# Fitting a minibinder to a transglycosylase surface

The surface this binder covers is a short stretch of helix flanked by loops, with a mix of nonpolar, polar and charged side chains. It belongs to a transglycosylase SLT domain-containing protein from Streptomycetaceae. Every structure and binding outcome here is computed, and none comes from a measurement.

Target sequence: MERTSKPSYPDNLNGWVAEAVDVMRTRGIPGSAAAIHVAIEHESGGDPDATNYDDLNARAKNNSRGLMQVVPTTFRAYHVPGTSWDITDPVANICAACAYAADTYGSIDNVVATRCGGKCWKGY

Starting binder, 87 residues: QSSYSGFKSDEELIEYIRGMSKEELERVLEEAARRLREAGSPNALELAEILEGITSPEEAYQFLSYLKEFDEDFFEELKKAIVEALQ

In silico complex, binder last:
């Protein structure tokens, strides 16, 4: 019988978010897929390679990167063990962002709530 | 050759680490973490904790490359511990 077991996560935005949520649950990091999707839409439009080249932090090499626009200093401080050290990796980026949001705002869901469910987004 | 100037560049060190076997790497990182805990600075203690989560040469390569690009002070402190651990 051929084994049909493959990673349960498709290689797309929905799959990356689902995988990140499962990692977060293992690590005790709060955050819903719905809130993560809202934040991703506003921060990068779903582009894992998004980089903000025009901010003043670009000259200090601390410009925002990836799906949730995490800066390098935040990525190191909130890196989730078992995820990639590539800041643009979808799962690693989401997990670090949500760990930061948990520490700073209580959860990524709280971030979204204070941005009117996403209707008055101002970053985080 | 690993004590101070056994590598001609940081890139040479990073590639050397990438080429290690998993078993060799684990021994080196365990010793580096021990040295970092002995040093006891906030940066050293944070580095020691991160090293406990690194179990493959590719992870180590990615982490060292990240530090070299974004966290120079952390890179230099980790480099010292690794170079000493390679002796």
């Amino acid at each position: 019988m051929e084994r049909t077991s493959k990673p349960s996560y498709p290689d797309n935005l929905n799959g990356w978010v689902a995988e990140a949520v499962d990692v977060m649950r293992t690590r005790g990091i709060p955050g819903s897929a719905a809130a993560i999707h809202v934040a991703i839409e506003h921060e990068s439009g779903g582009d894992p390679d998004a980089t903000n080249y025009d901010d003043l932090n670009a000259r200090a090499k601390n410009n925002s990167r990836g799906l949730m626009q995490v800066v390098p200093t935040t990525f190191r401080a909130y890196h989730v063990p078992g995820t990639s050290w590539d800041i643009t990796d979808p799962v690693a980026n989401i997990c670090a962002a949500c760990a930061y949001a948990a520490d700073t705002y209580g959860s990524i869901d709280n971030v979204v709530a204070t941005r009117c469910g996403g209707k008055c987004w101002k970053g985080y | 050759q690993s004590s101070y100037s056994g590598f001609k560049s940081d890139e040479e060190l990073i590639e050397y680490i990438r080429g290690m076997s998993k078993e060799e790497l684990e021994r080196v990182l365990e010793e580096a973490a021990r040295r970092l805990r002995e040093a006891g600075s906030p940066n050293a203690l944070e580095l020691a904790e991160i090293l406990e989560g690194i179990t493959s040469p590719e992870e180590a390569y990615q982490f060292l490359s990240y530090l070299k690009e974004f966290d120079e002070d952390f890179f230099e402190e980790l480099k010292k511990a690794i170079v000493e651990a390679l002796q």

Each design mutates the working design, meaning the best one so far. Residues belong to the binder unless marked as the target's.

## Helices 3 and 4

Does F63Q/Y66A make this a better binder?

Result: No, it is predicted to be a worse one. On helix 4, F63 rests against target W85, while Y66 touches target P72, F75, R76 and W85. With both rings gone, the binder has no reliable placement. Lost packing is the likely cause, though neither mutation can be singled out.

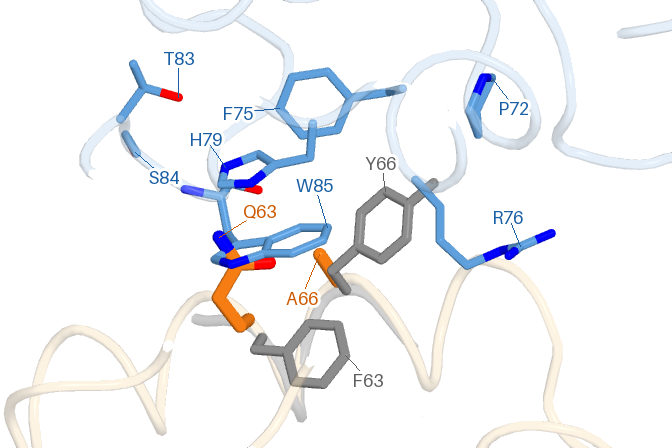
F63Q/Y66A laid onto the earlier pose near target P72, F75, R76 and W85, with old side chains gray, new ones orange and target residues blue. Throughout, dashed lines are the polar contacts of just the one model drawn; the text follows the consensus of the predictions, so the two can differ.

Would E46Q/Y66K compromise the binder's hold on the target?

Result: Yes, the predicted hold is far weaker. E46, on helix 3, forms a salt bridge with target R76 that neutral glutamine cannot reproduce, and lysine at 66 would bring positive charge near that same arginine. Either could contribute, but the new pose is too uncertain to tell.

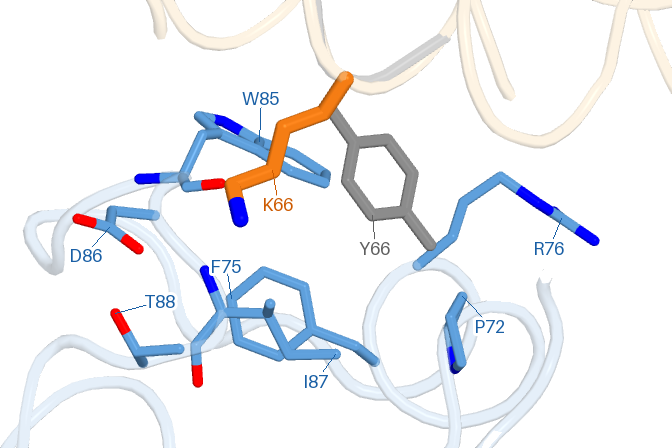
Y66K laid onto the earlier pose, beside target P72, F75, R76 and W85.

Compared with the working design, does Y66F improve binding?

Result: Yes, predicted binding improves greatly. Phenylalanine gives up tyrosine's hydrogen bond to the backbone of target P72 but still nestles against target P72, F75, R76 and W85. Burying a hydroxyl means stripping away its water, and that bond may not repay the cost. Y66F is carried forward.

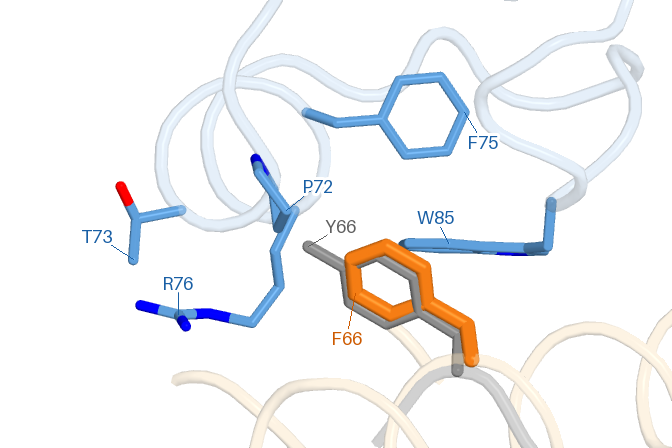
Y66F among target P72, F75, R76 and W85.

Is I50D predicted to be an improvement on the working design?

Result: No, it is a step backward. Isoleucine on helix 3 leans on target W85, whereas aspartate pairs with target R76 instead. The new salt bridge seems to be worth less than nonpolar contact with the tryptophan.

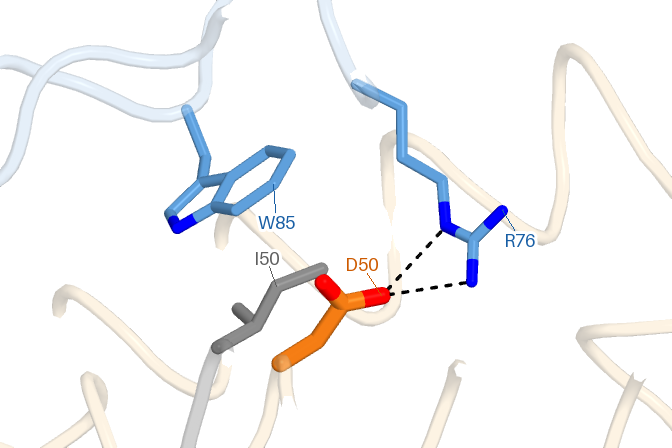
I50D with target R76 and W85.

Does E46D/F70L make a better binder?

Result: No, a far worse one in the prediction. Beforehand, E46 pairs with target R76, and F70 on helix 4 covers target R65, P72 and I87. Afterward, no dependable pose emerges. Both replacements are smaller and may fall short of their partners, but their effects cannot be separated.

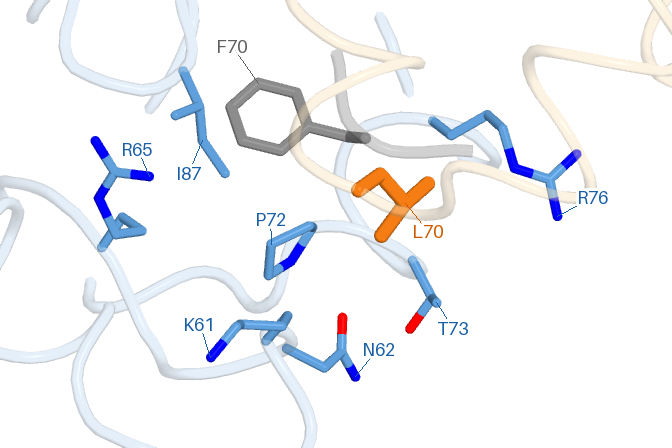
F70L near target R65, P72 and I87.

Would G53Y/F74M loosen the binder's hold?

Result: Unlikely; the hold is expected to tighten. G53 on helix 3 has no consistent partner, while tyrosine reaches target P81. On helix 5, methionine lies against target R76, as F74 does before the change. Aromatic rings pack well on proline, making the new contact a plausible contributor, but the gain belongs to the pair. Both join the working design.

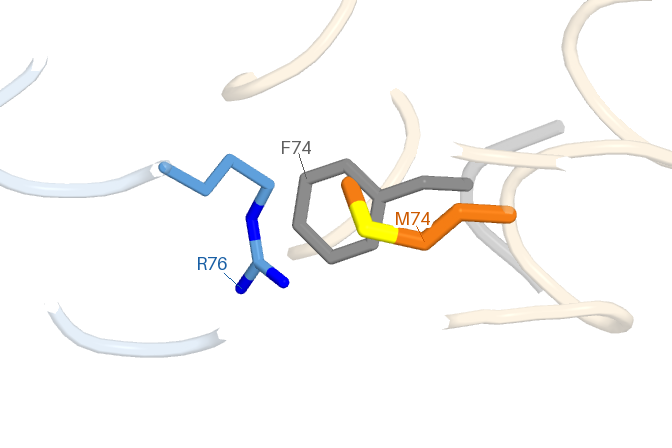
F74M beside target R76.

## Around target W85 and R76

Does the Q62F version bind better than the working design?

Result: No, predicted binding declines sharply. Q62 on helix 4 both touches target W85 and hydrogen-bonds to its backbone. Phenylalanine contacts target W85 and D86 but cannot make that bond. Trading a well-placed amide for a greasy ring beside an acidic residue probably explains the drop.

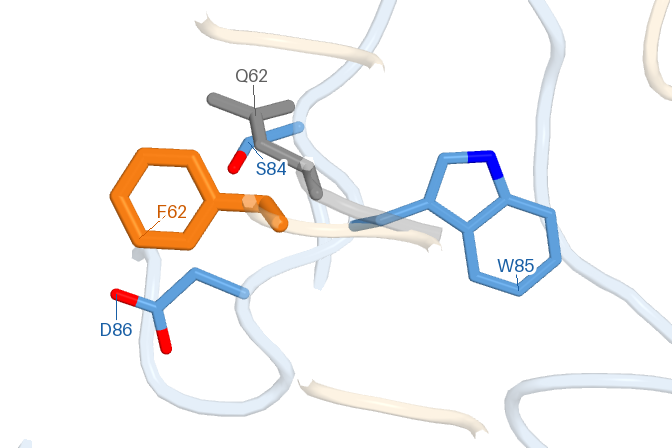
Q62F with target S84, W85 and D86.

Is F63V predicted to improve on the working design?

Result: No, it loses ground. Valine still meets target W85, so the partner is unchanged. A small branched side chain presumably covers the flat tryptophan less well than phenylalanine does.

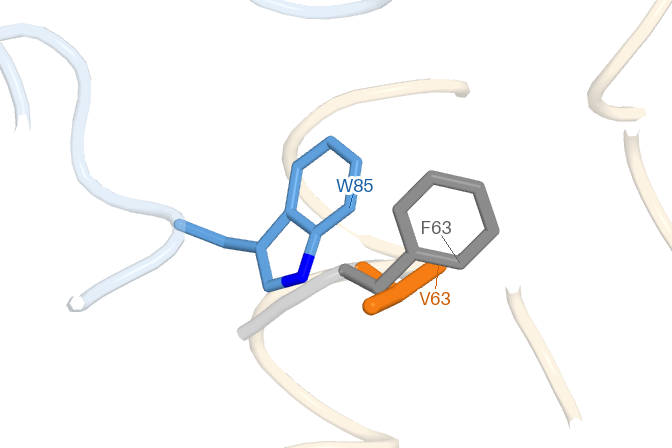
F63V next to target W85.

Does I50D make a better binder now that Y53 and M74 are present?

Result: No, it is predicted to be far worse. In this background, I50 touches both target R76 and W85, and aspartate again offers only a salt bridge to the arginine. Losing in both settings suggests that position 50 needs nonpolar packing.

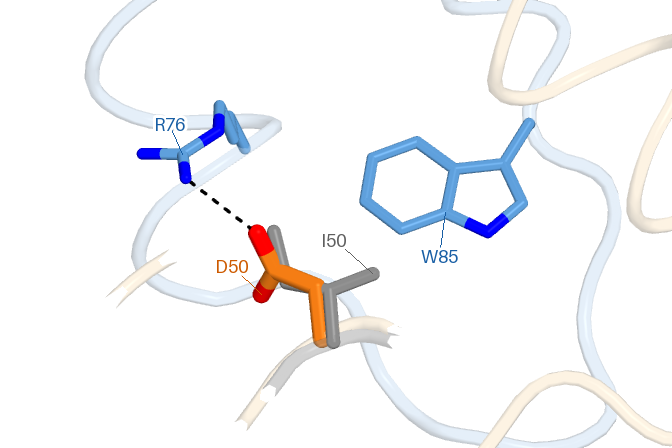
I50D alongside target R76 and W85.

Would F66L weaken the grip on the target?

Result: Yes, the modelled grip weakens severely. F66 sits among target P72, F75, R76 and W85, while the leucine variant finds no convincing pose. Leucine is also hydrophobic, so the ring's size and flatness probably matter here.

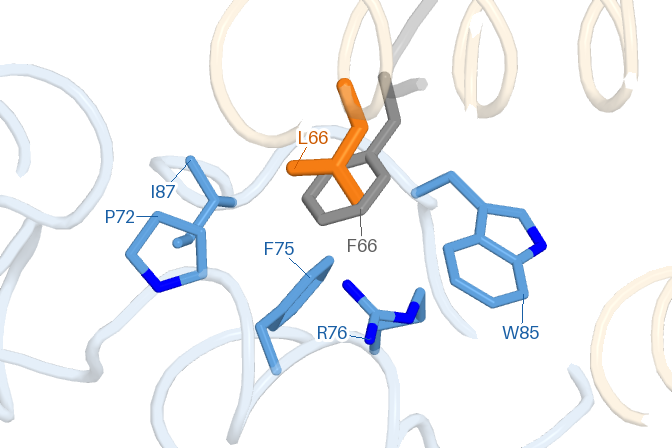
F66L with target P72, F75, R76 and W85.

Next to the working design, does M74E show improved binding?

Result: No, computed binding declines. Glutamate replaces methionine's packing against target R76 with a salt bridge, and elsewhere Q62 loses its hydrogen bond to the backbone of target W85. The charge pair may not cover both losses, which is a reason to look beyond the mutated residue.

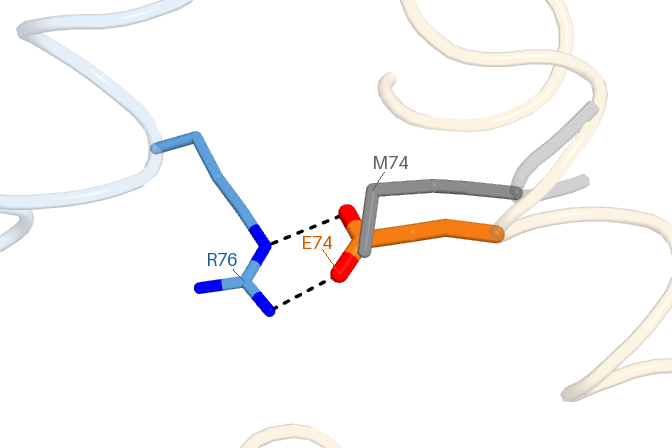
M74E beside target R76.

## Helix 4 and the patch around target P72

Is F66K/L67E predicted to be an advance?

Result: No, it is a large step backward. The pair removes the ring that contacts target P72, F75, R76 and W85, along with a leucine that only grazes target R76. The variant cannot be placed with confidence. Losing F66 could be enough, judging by F66L, though L67E may add to the damage.

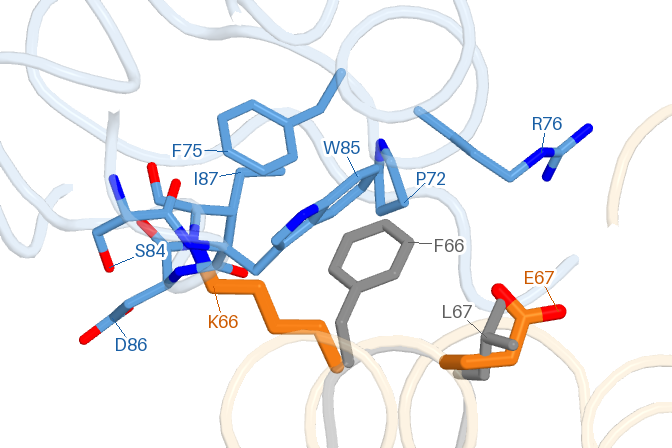
F66K/L67E laid onto the earlier pose, near target P72, F75, R76 and W85.

Does F70R make the binder better?

Result: No, the prediction is far worse. Phenylalanine spans target R65, P72 and I87, and with arginine the binding position becomes uncertain. A positive charge probably suits neither the nonpolar part of this patch nor the nearby target K61 and R65.

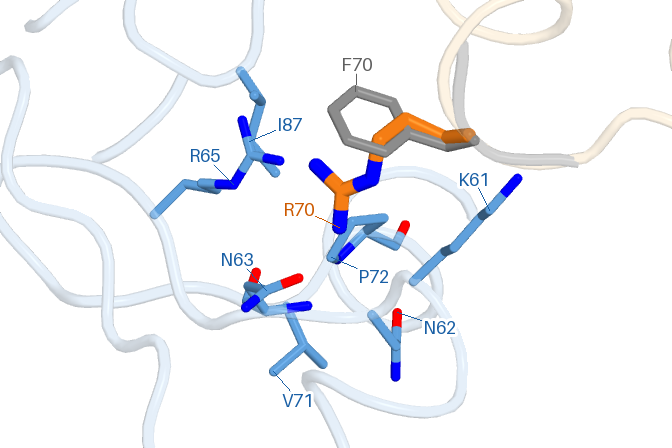
F70R laid onto the earlier pose, near target K61, R65, P72 and I87.

Would F70M compromise the hold?

Result: Yes, the expected hold is much weaker. Methionine keeps contact with target P72 but loses target R65 and I87. Since an uncharged replacement also fares badly, the likely requirement at 70 is a broad ring that bridges the patch.

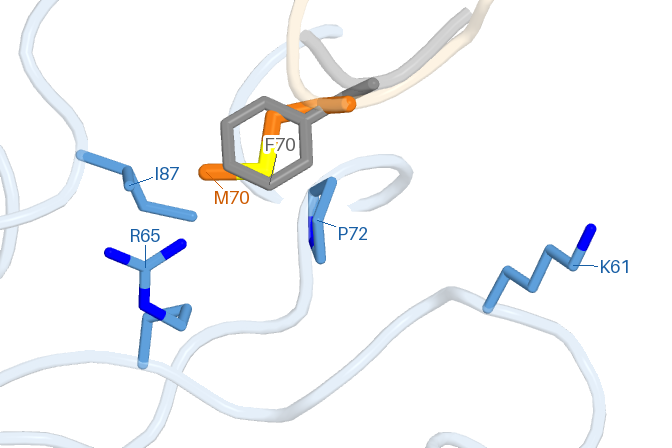
F70M with target K61, R65, P72 and I87.

## The binder's loops and contact helices

Compared with the working design, does D71F bind better?

Result: Yes, predicted binding improves. This loop aspartate forms a salt bridge with target R76, while phenylalanine lies across target P72, T73 and R76. Arginine has a hydrocarbon stem and a flat charged end, both good surfaces for a ring, and the wider packing appears to outweigh the lost charge pair. D71F is kept.

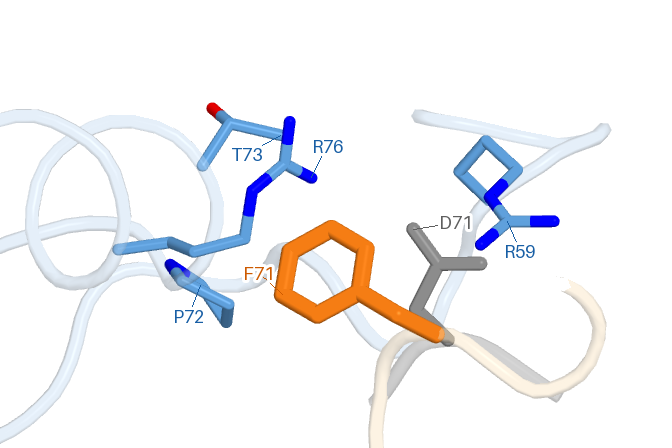
D71F near target P72, T73 and R76.

Is M20L predicted to be an improvement?

Result: No, it is roughly equal. Neither methionine nor leucine at this loop position makes lasting contact with the target, which fits the outcome. The working design keeps M20.

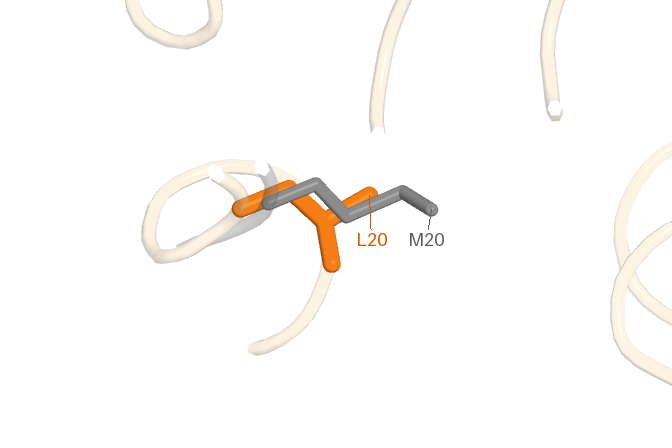
M20L, with no target residue close enough to draw.

Does S5G make a better binder?

Result: No, it is predicted to be about the same. Glycine can make a loop more flexible, but position 5 has no regular target partner before or after. S5 stays.

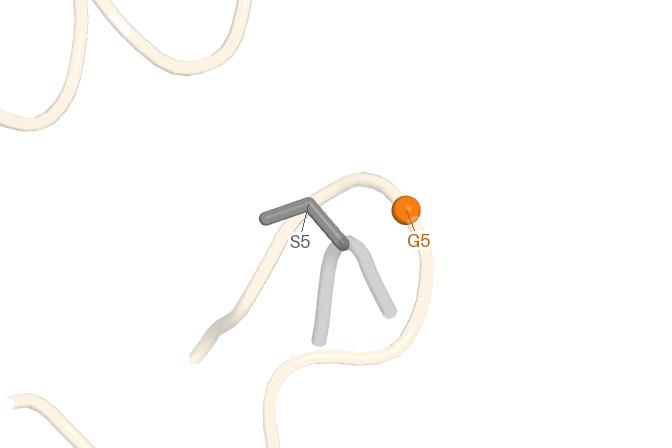
S5G, with no target residue within drawing range.

Would Y53L/F71L loosen the hold on the target?

Result: Yes, a looser hold is predicted. L53 still reaches target P81, but L71 touches only target R76, giving up target P72 and T73. That narrower footprint is a plausible cause, although a cost from Y53L cannot be excluded.

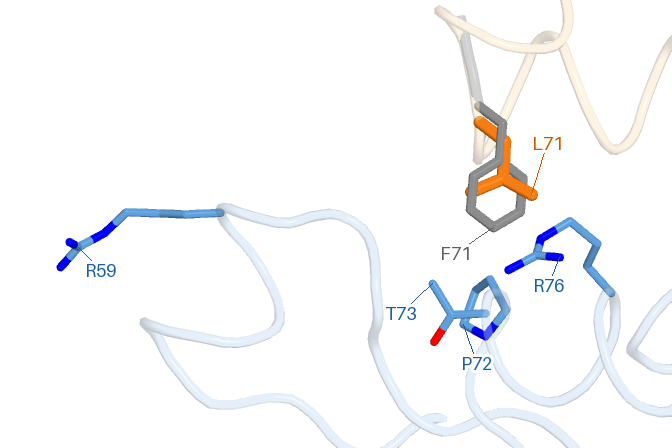
F71L near target P72, T73 and R76.

Does the F63N version bind better than the working design?

Result: No, modelled binding declines. Asparagine remains against target W85, and the backbone of E69 gains a hydrogen bond to target K61, so the contacts alone do not explain the decline. As with valine, a smaller side chain may be a poor substitute for the ring.

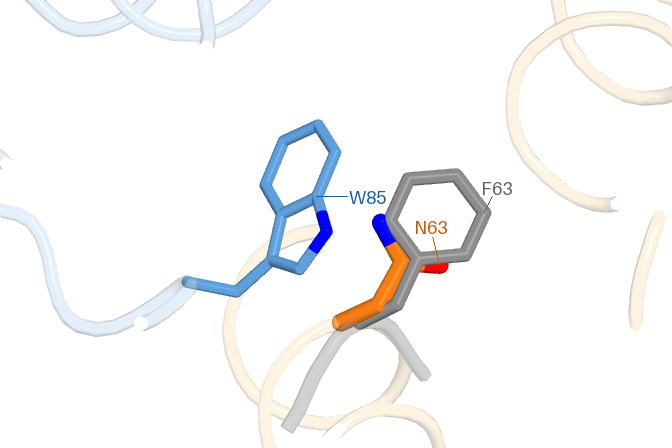
F63N next to target W85.

## The interface as a whole

The best design overall carries G53Y/Y66F/D71F/F74M. It is predicted to bind far better than the start, with a confidently modelled interface.

Final sequence: QSSYSGFKSDEELIEYIRGMSKEELERVLEEAARRLREAGSPNALELAEILEYITSPEEAYQFLSFLKEFFEDMFEELKKAIVEALQ

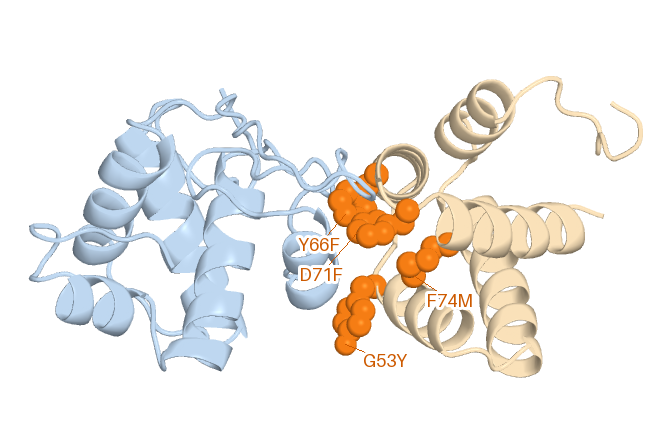
The whole final complex, with the target pale blue, the binder pale orange and side chains that differ from the start as orange spheres.

The predictions favor a largely aromatic face over target P72, R76 and W85. At its center, F66 does far better than tyrosine or leucine, and F70 far better than methionine or arginine. F71 extends the packing to target T73. Y53 on target P81 and M74 on target R76 are favored as a pair.

Around target W85, the preference is for nonpolar I50, aromatic F63 and polar Q62, which in the final model hydrogen-bonds to target S84 and the backbone of target W85. E46 retains its salt bridge with target R76, though its value is never tested alone.

The predictions argue against shrinking the rings at 63, 66 and 70, placing charge at 66 or 70, or swapping the amide at 62 for a nonpolar ring. They also discourage giving up packing for a salt bridge to target R76: at 50, 71 and 74, a nonpolar side chain is favored over an acidic one.